# Mutating a minibinder against a DUF3768 protein

The target was a DUF3768 domain-containing protein from Pseudomonadota.

Target sequence: MTAKDDARPQDSAANPVTVLNDAFRRNPSRGAMVATAGVIGLGTGALPAIIEMVRTFDAFTPDNDPYGEHDFGVFEWQGHRLFWKIDCFDKAMVFGSPDPGDPDVTTRVLTIMLAEEW

Starting minibinder: GITVTPYDANIGREERLAAIAALIEALEELKKELKKEGKLSKKIKRYIDYLIRNQKSRYNMILKNIKLYRIDVN

Here is the predicted structure of the unmutated complex.
Amino acid sequence: MTAKDDARPQDSAANPVTVLNDAFRRNPSRGAMVATAGVIGLGTGALPAIIEMVRTFDAFTPDNDPYGEHDFGVFEWQGHRLFWKIDCFDKAMVFGSPDPGDPDVTTRVLTIMLAEEW
Amino acid sequence: GITVTPYDANIGREERLAAIAALIEALEELKKELKKEGKLSKKIKRYIDYLIRNQKSRYNMILKNIKLYRIDVN
Repeated sequence: MTAKDDARPQDSAANPVTVLNDAFRRNPSRGAMVATAGVIGLGTGALPAIIEMVRTFDAFTPDNDPYGEHDFGVFEWQGHRLFWKIDCFDKAMVFGSPDPGDPDVTTRVLTIMLAEEW
Repeated sequence: GITVTPYDANIGREERLAAIAALIEALEELKKELKKEGKLSKKIKRYIDYLIRNQKSRYNMILKNIKLYRIDVN
């Protein structure tokens, strides 16, 4: 929650952090999509399929997404278990974002990694 | 196609680890102070916990020396 005052009113029907995370995952503009060496090692020919699985990911549950922010997911590709995760940084990429619900002060980075690398 | 280039968001491994650890500690202390003042609402606690989780993830990736590569789809 990034209220500029403590009495932040209830948002519209959707949490703005969730909306921004979903939009970024589907089209990572104004940020970066990155992968670990382990994911790259699966072969660069695997990347289009892996990217598509991340873009279309919808397997959120209360157990794996307890805050409903859609910032993490687990999937399998050809027997490999992969994680994806969105981190929100300030515009300088030095610290965490002061307000992840405000894209003007946030740079998002989506990281794809093998489960064994976590 | 897809372009893959080295991605380095670190200024220095040891300096980065120390800075992240200090930030986590500061966030935990802020949460404790807000609770003592009766100002730690569920929304504020969730946000601080989210920030802490984010920083712990970055700490672990740096600690394990996990190399990252930027992916650009063109």

All structures here were computed, so every effect on binding is a prediction rather than a measurement.

## N10P + S57H

The binder's loop residue N10 had no stable partner, while S57 in helix 2 rested against target W118. With both mutated, predicted binding was stronger, and this became the best design so far. P10 reached target M93, and H57 added a hydrogen bond to W118 while keeping the packing. Proline may have steadied the loop, though either mutation could explain the gain.

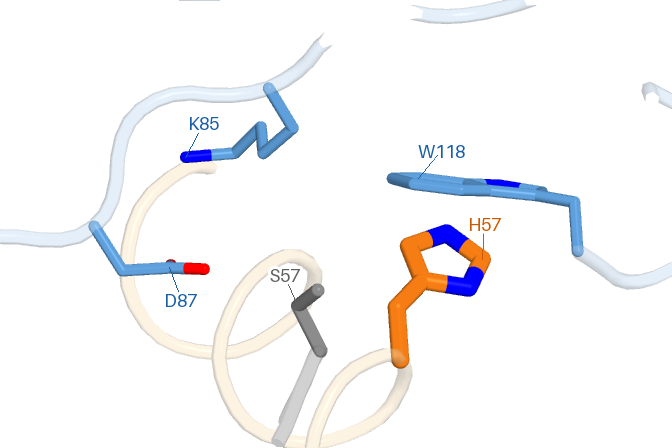
S57H beside target K85, D87 and W118, with the old side chain gray, the new one orange and target residues blue. Throughout, dashed lines are the polar contacts of just the one model drawn; the text follows the consensus of the predictions, so the two can differ.

## Y47R

Y47, in the binder's helix 2, met target Y67 through packing and a backbone hydrogen bond, and also hydrogen-bonded to target E69. Arginine left predicted binding essentially unchanged and was not kept. R47 preserved the Y67 contacts and formed a salt bridge with E69, apparently an even trade.

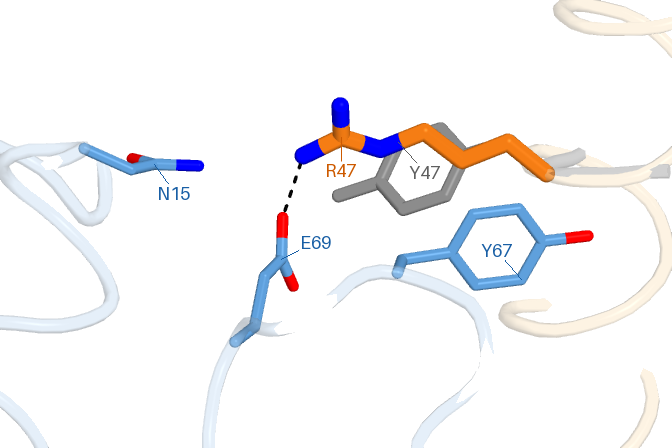
Y47R with target N15, Y67 and E69.

## I66F + I71F

Binder loop residue I66 lay against target T36 and E117, while I71 in strand 2 paired with the backbone of target M33 and touched M33 and A35. The phenylalanines weakened predicted binding. F71 additionally reached target V34, L47, I51 and I112, but F66 lost T36, and helix 2 loosened from target Y67. Either ring may have been too bulky to seat well.

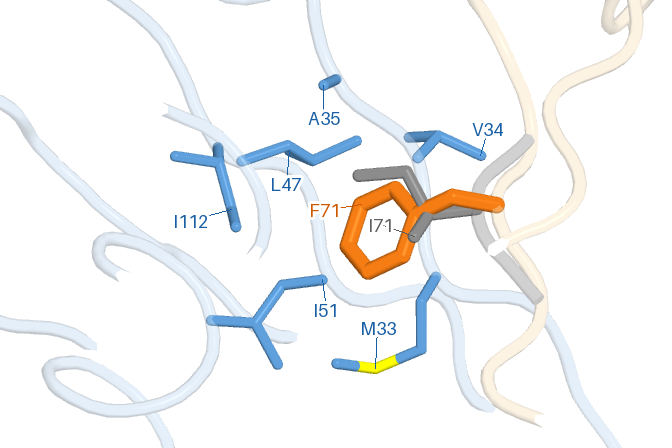
I71F among target M33, V34, A35, L47, I51 and I112.

## A19V

A19 in the binder's helix 1 touched target F95. Valine made predicted binding much stronger and was carried forward. The partner was still F95, so the larger nonpolar side chain probably fitted more snugly against the same aromatic ring.

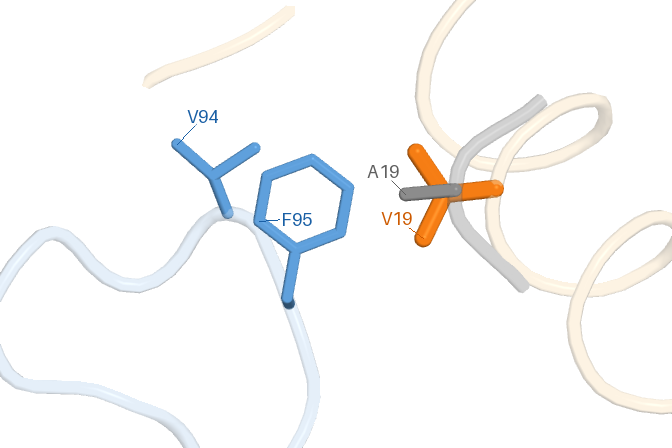
A19V next to target V94 and F95.

## Y7E

The binder's loop residue Y7 covered target A32 and V34. Predicted binding was much weaker with glutamate. E7 only grazed V34, and binder P10, I11 and V19 came away from target M93, V94 and F95. A charge likely suited this nonpolar surface poorly, and the ring may also have positioned the loop.

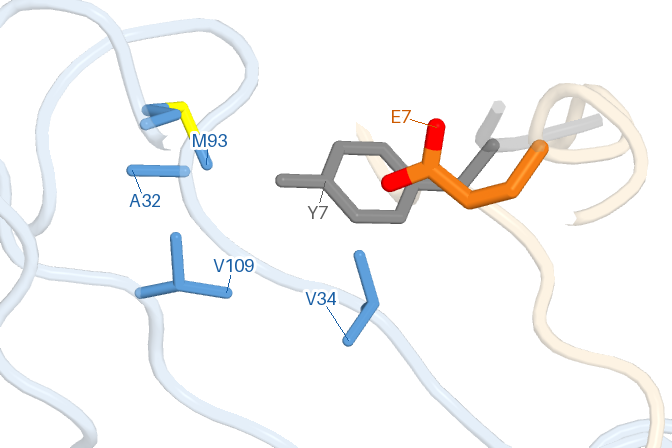
Y7E with target A32, V34, M93 and V109.

## I11Y + Y47D

Binder I11 packed against target V94 from the loop, and Y47 engaged target Y67 and E69. This design had far weaker predicted binding. Y11 merely brushed target M93, while D47 held Y67 but lost E69. Both the lost V94 packing and repulsion between D47 and E69 were plausible causes.

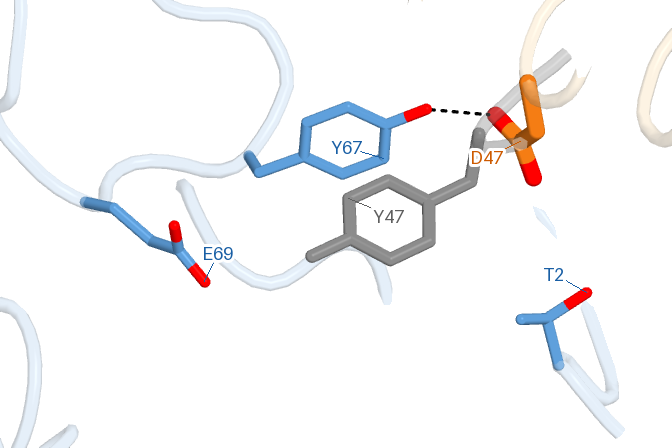
Y47D near target T2, Y67 and E69.

## R58M

R58 in the binder's helix 2 leaned on target F89. Methionine gave weaker predicted binding. M58 added target F95 and G96, but the binder shifted, breaking the backbone hydrogen bond from its R46 to target Y67. The new hydrophobic contacts may have pulled it out of register.

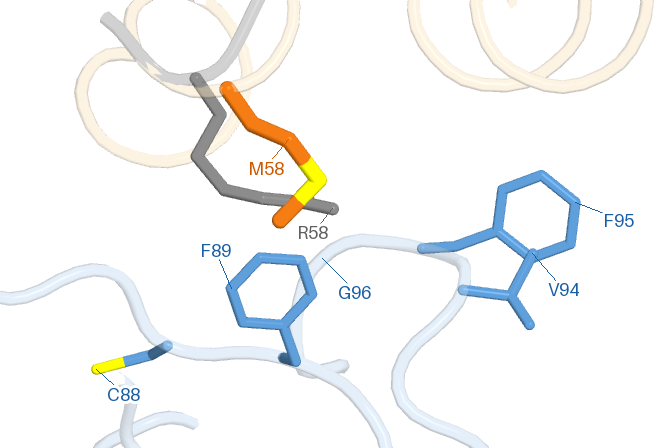
R58M near target F89, F95 and G96, with the old binder superimposed on the new pose.

## P10D

Binder P10 sat against target M93. With aspartate in this loop, predicted binding became much weaker. D10 found no lasting partner, binder I11 left target V94, and binder H57 and M61 lost interactions with target W118. Proline's nonpolar ring and restricted backbone had probably both helped to place the loop.

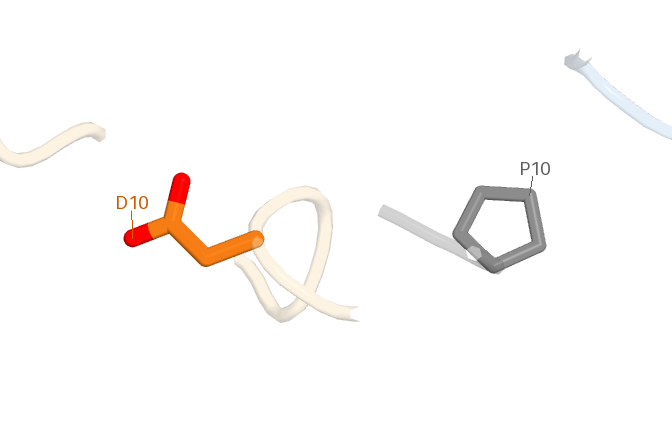
P10D with the old binder superimposed on the new pose and no target residue close enough to draw.

## V73A

V73, in the binder's strand 2, made only glancing contact with target I51. Trimming it to alanine weakened predicted binding. A73 had no steady contact, and packing was lost between binder I71 and target M33 and between binder M61 and target W118. Valine may have helped hold down the end of the strand.

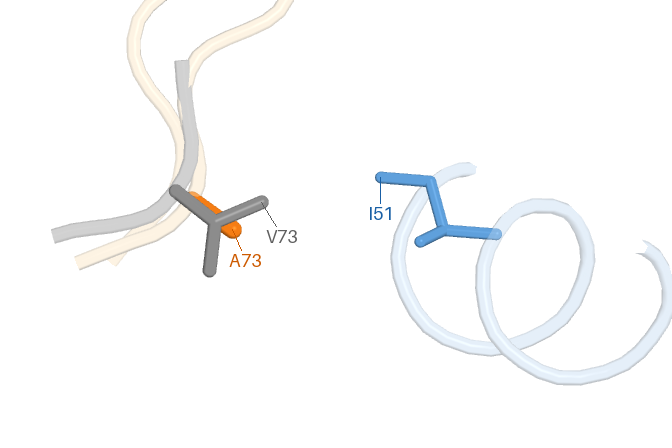
V73A beside target I51.

## N54I + H57L

On the binder's helix 2, N54 touched target K85, and H57 packed and hydrogen-bonded with target W118. Predicted binding was much weaker for the double mutant. I54 still met K85, and L57 touched target F83 and W118 without the hydrogen bond. Polar groups may have been preferable near K85, but the mutations' separate effects were unresolved.

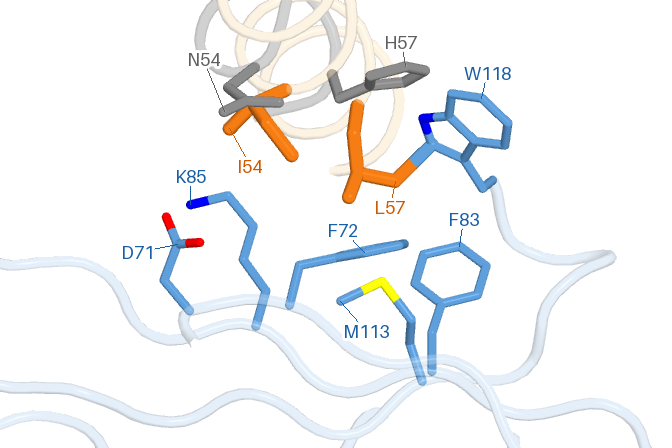
N54I + H57L with target residues including F83, K85 and W118.

## I11L + I71L

Binder I11 contacted target V94, and I71 lay over target M33 and A35. Changing both to leucine gave weaker predicted binding. Those contacts survived, and L71 even added target V34 and I51, so the contacts did not explain the result. Isoleucine's greater preference for strands might have mattered at position 71.

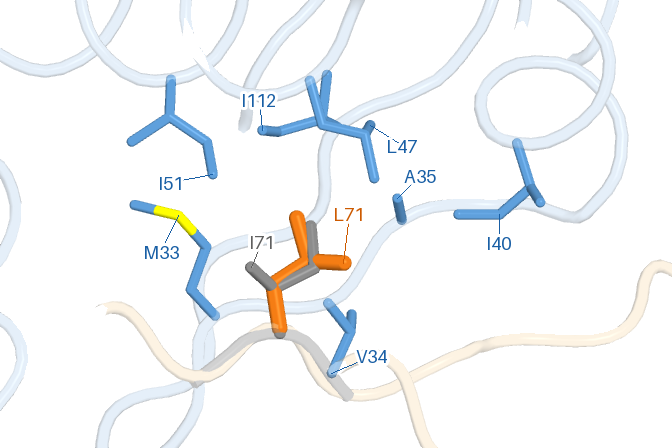
I71L among target residues including M33, V34, A35 and I51.

## P10N + Y47W

This design returned binder P10, which touched target M93, to asparagine and replaced Y47, the partner of target Y67 and E69, with tryptophan. It was predicted to bind much more weakly than the best design so far. N10 again lacked a partner, while W47 gained target P66 but gave up E69. Losing proline was a likely contributor, given P10D, though tryptophan could have added to the cost.

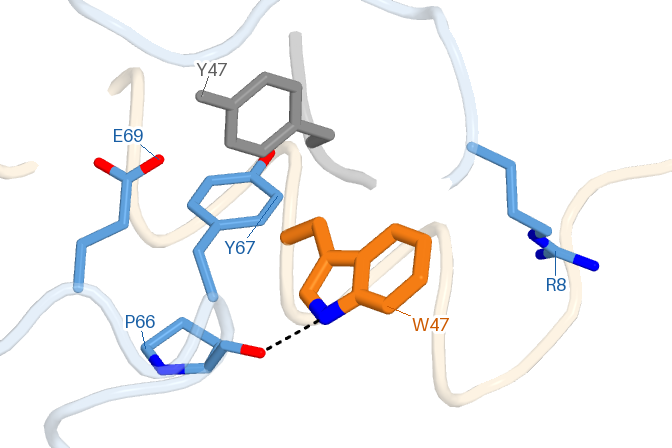
Y47W with target R8, P66, Y67 and E69.

## Y50W + M61K

In the binder's helix 2, Y50 touched target P66 and Y67 and hydrogen-bonded to D71, while M61 nestled against target M113 and W118. Together the mutations made predicted binding much weaker. W50 kept the packing but lost D71, and K61 left its nonpolar partners for a salt bridge with target D87. That bridge apparently could not repay the losses.

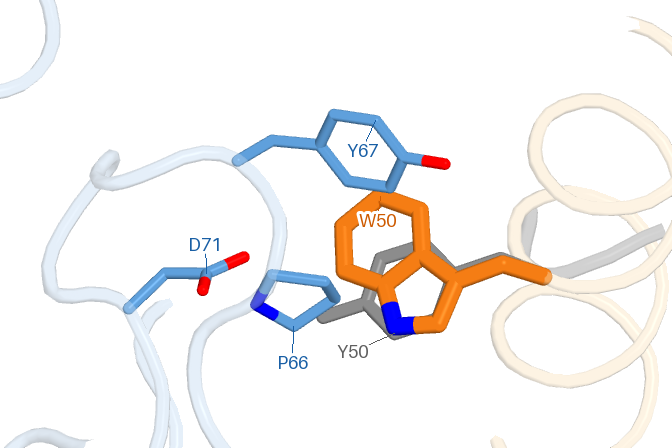
Y50W beside target P66, Y67 and D71.

## N54G + M61S

Here binder N54, against target K85, and M61, against target M113 and W118, were both shortened. Much weaker predicted binding followed. Neither new residue stayed in contact with the target. Lost packing was the simplest explanation, and glycine may also have destabilized helix 2.

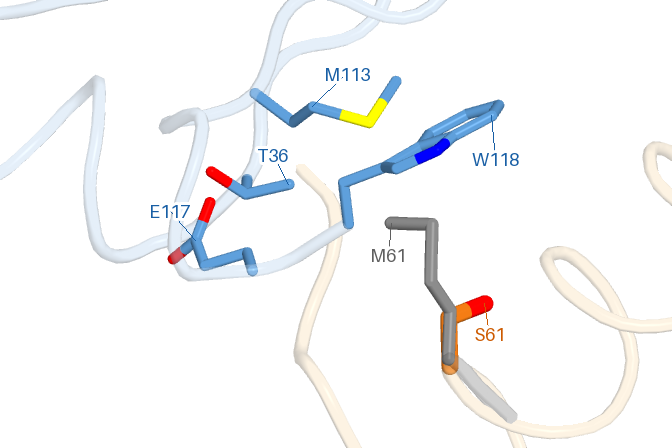
M61S with target T36, M113, E117 and W118.

## R58L

Binder R58, which lay against target F89, was next replaced with leucine. Predicted binding was far weaker. L58 touched target F89 and F95, and the binder shifted, losing contacts with target M93 and Y67. As with methionine, a hydrophobic residue here seemed to encourage a less favorable placement.

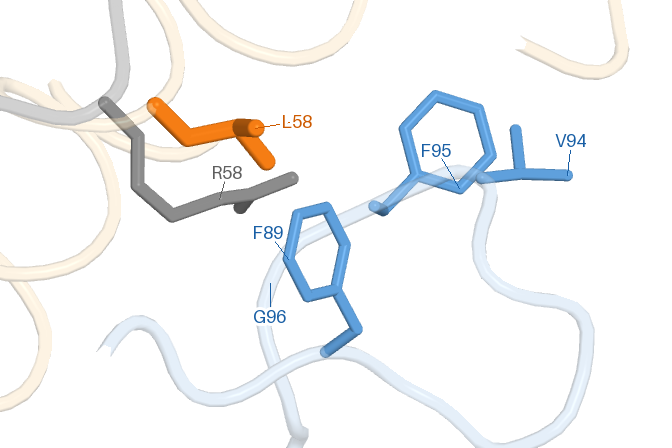
R58L near target F89, V94, F95 and G96, with the old binder superimposed on the new pose.

## R70L

R70 in the binder's strand 2 hydrogen-bonded to the backbone of target G31 and touched A32. Leucine weakened predicted binding. It retained A32, but its side chain could not donate a hydrogen bond, which likely accounted for the difference.

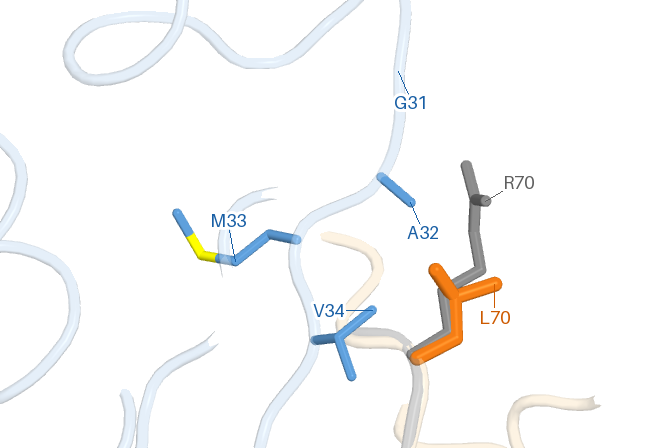
R70L alongside target G31, A32, M33 and V34.

## D8E + K56E

Neither the binder's loop residue D8 nor K56 in helix 2 touched the target consistently. Predicted binding was stronger with glutamate at both positions, and the mutations were kept. The new residues made no steady contacts either, and binder H57 lost its hydrogen bond to target W118, so the contacts offered no explanation. A change in overall charge or in the binder's own stability was possible.

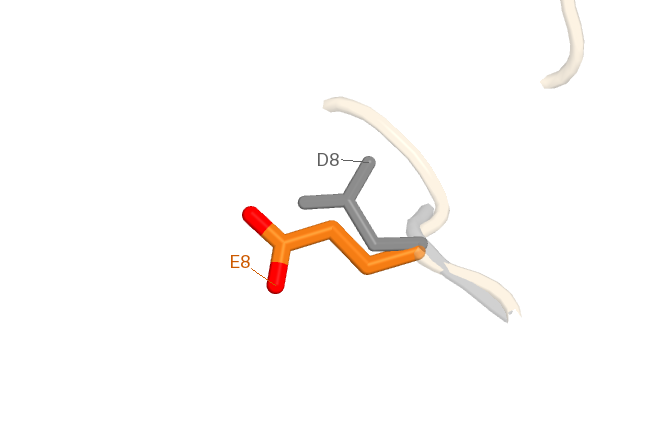
D8E, with no target residue near enough to be shown.

## The final design and what the predictions favored

The best design overall carried D8E + N10P + A19V + K56E + S57H, and its predicted binding was much stronger than that of the starting minibinder.

Final sequence: GITVTPYEAPIGREERLAVIAALIEALEELKKELKKEGKLSKKIKRYIDYLIRNQEHRYNMILKNIKLYRIDVN

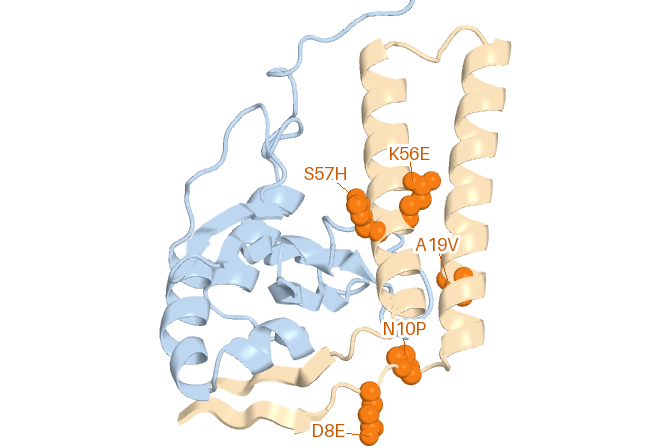
The final complex, with the target pale blue, the binder pale orange and side chains that differ from the start as orange spheres.

The predictions favored a binder whose K67, Y69 and I71 paired backbone to backbone with target A37, A35 and M33. Around this strand they preferred a hydrogen-bonding arginine at 70 and valine over alanine at 73, with Y7 covering target V34. Target M93, V94 and F95 were best met by the compact nonpolar side chains of binder P10, I11 and V19, and A19V was the only gain traceable to a single mutation.

Along the binder's helix 2, the preferred chemistry was mixed: tyrosine or arginine at 47 for target Y67 and E69, and arginine at 58 against target F89. Binder Y50, N54, H57 and M61 completed this face, with the last two on target W118, where the histidine's hydrogen bond appeared dispensable. Support for these four, as for binder I11, I66 and I71, came only from paired mutations.

The predictions argued against acidic residues at binder positions 7 and 10 and aliphatic replacements for R58 or R70. Less certainly, they disfavored phenylalanine at 66 and 71 and small or charged residues at 61. Reaching more of the target did not by itself strengthen predicted binding, particularly when established contacts were lost in exchange.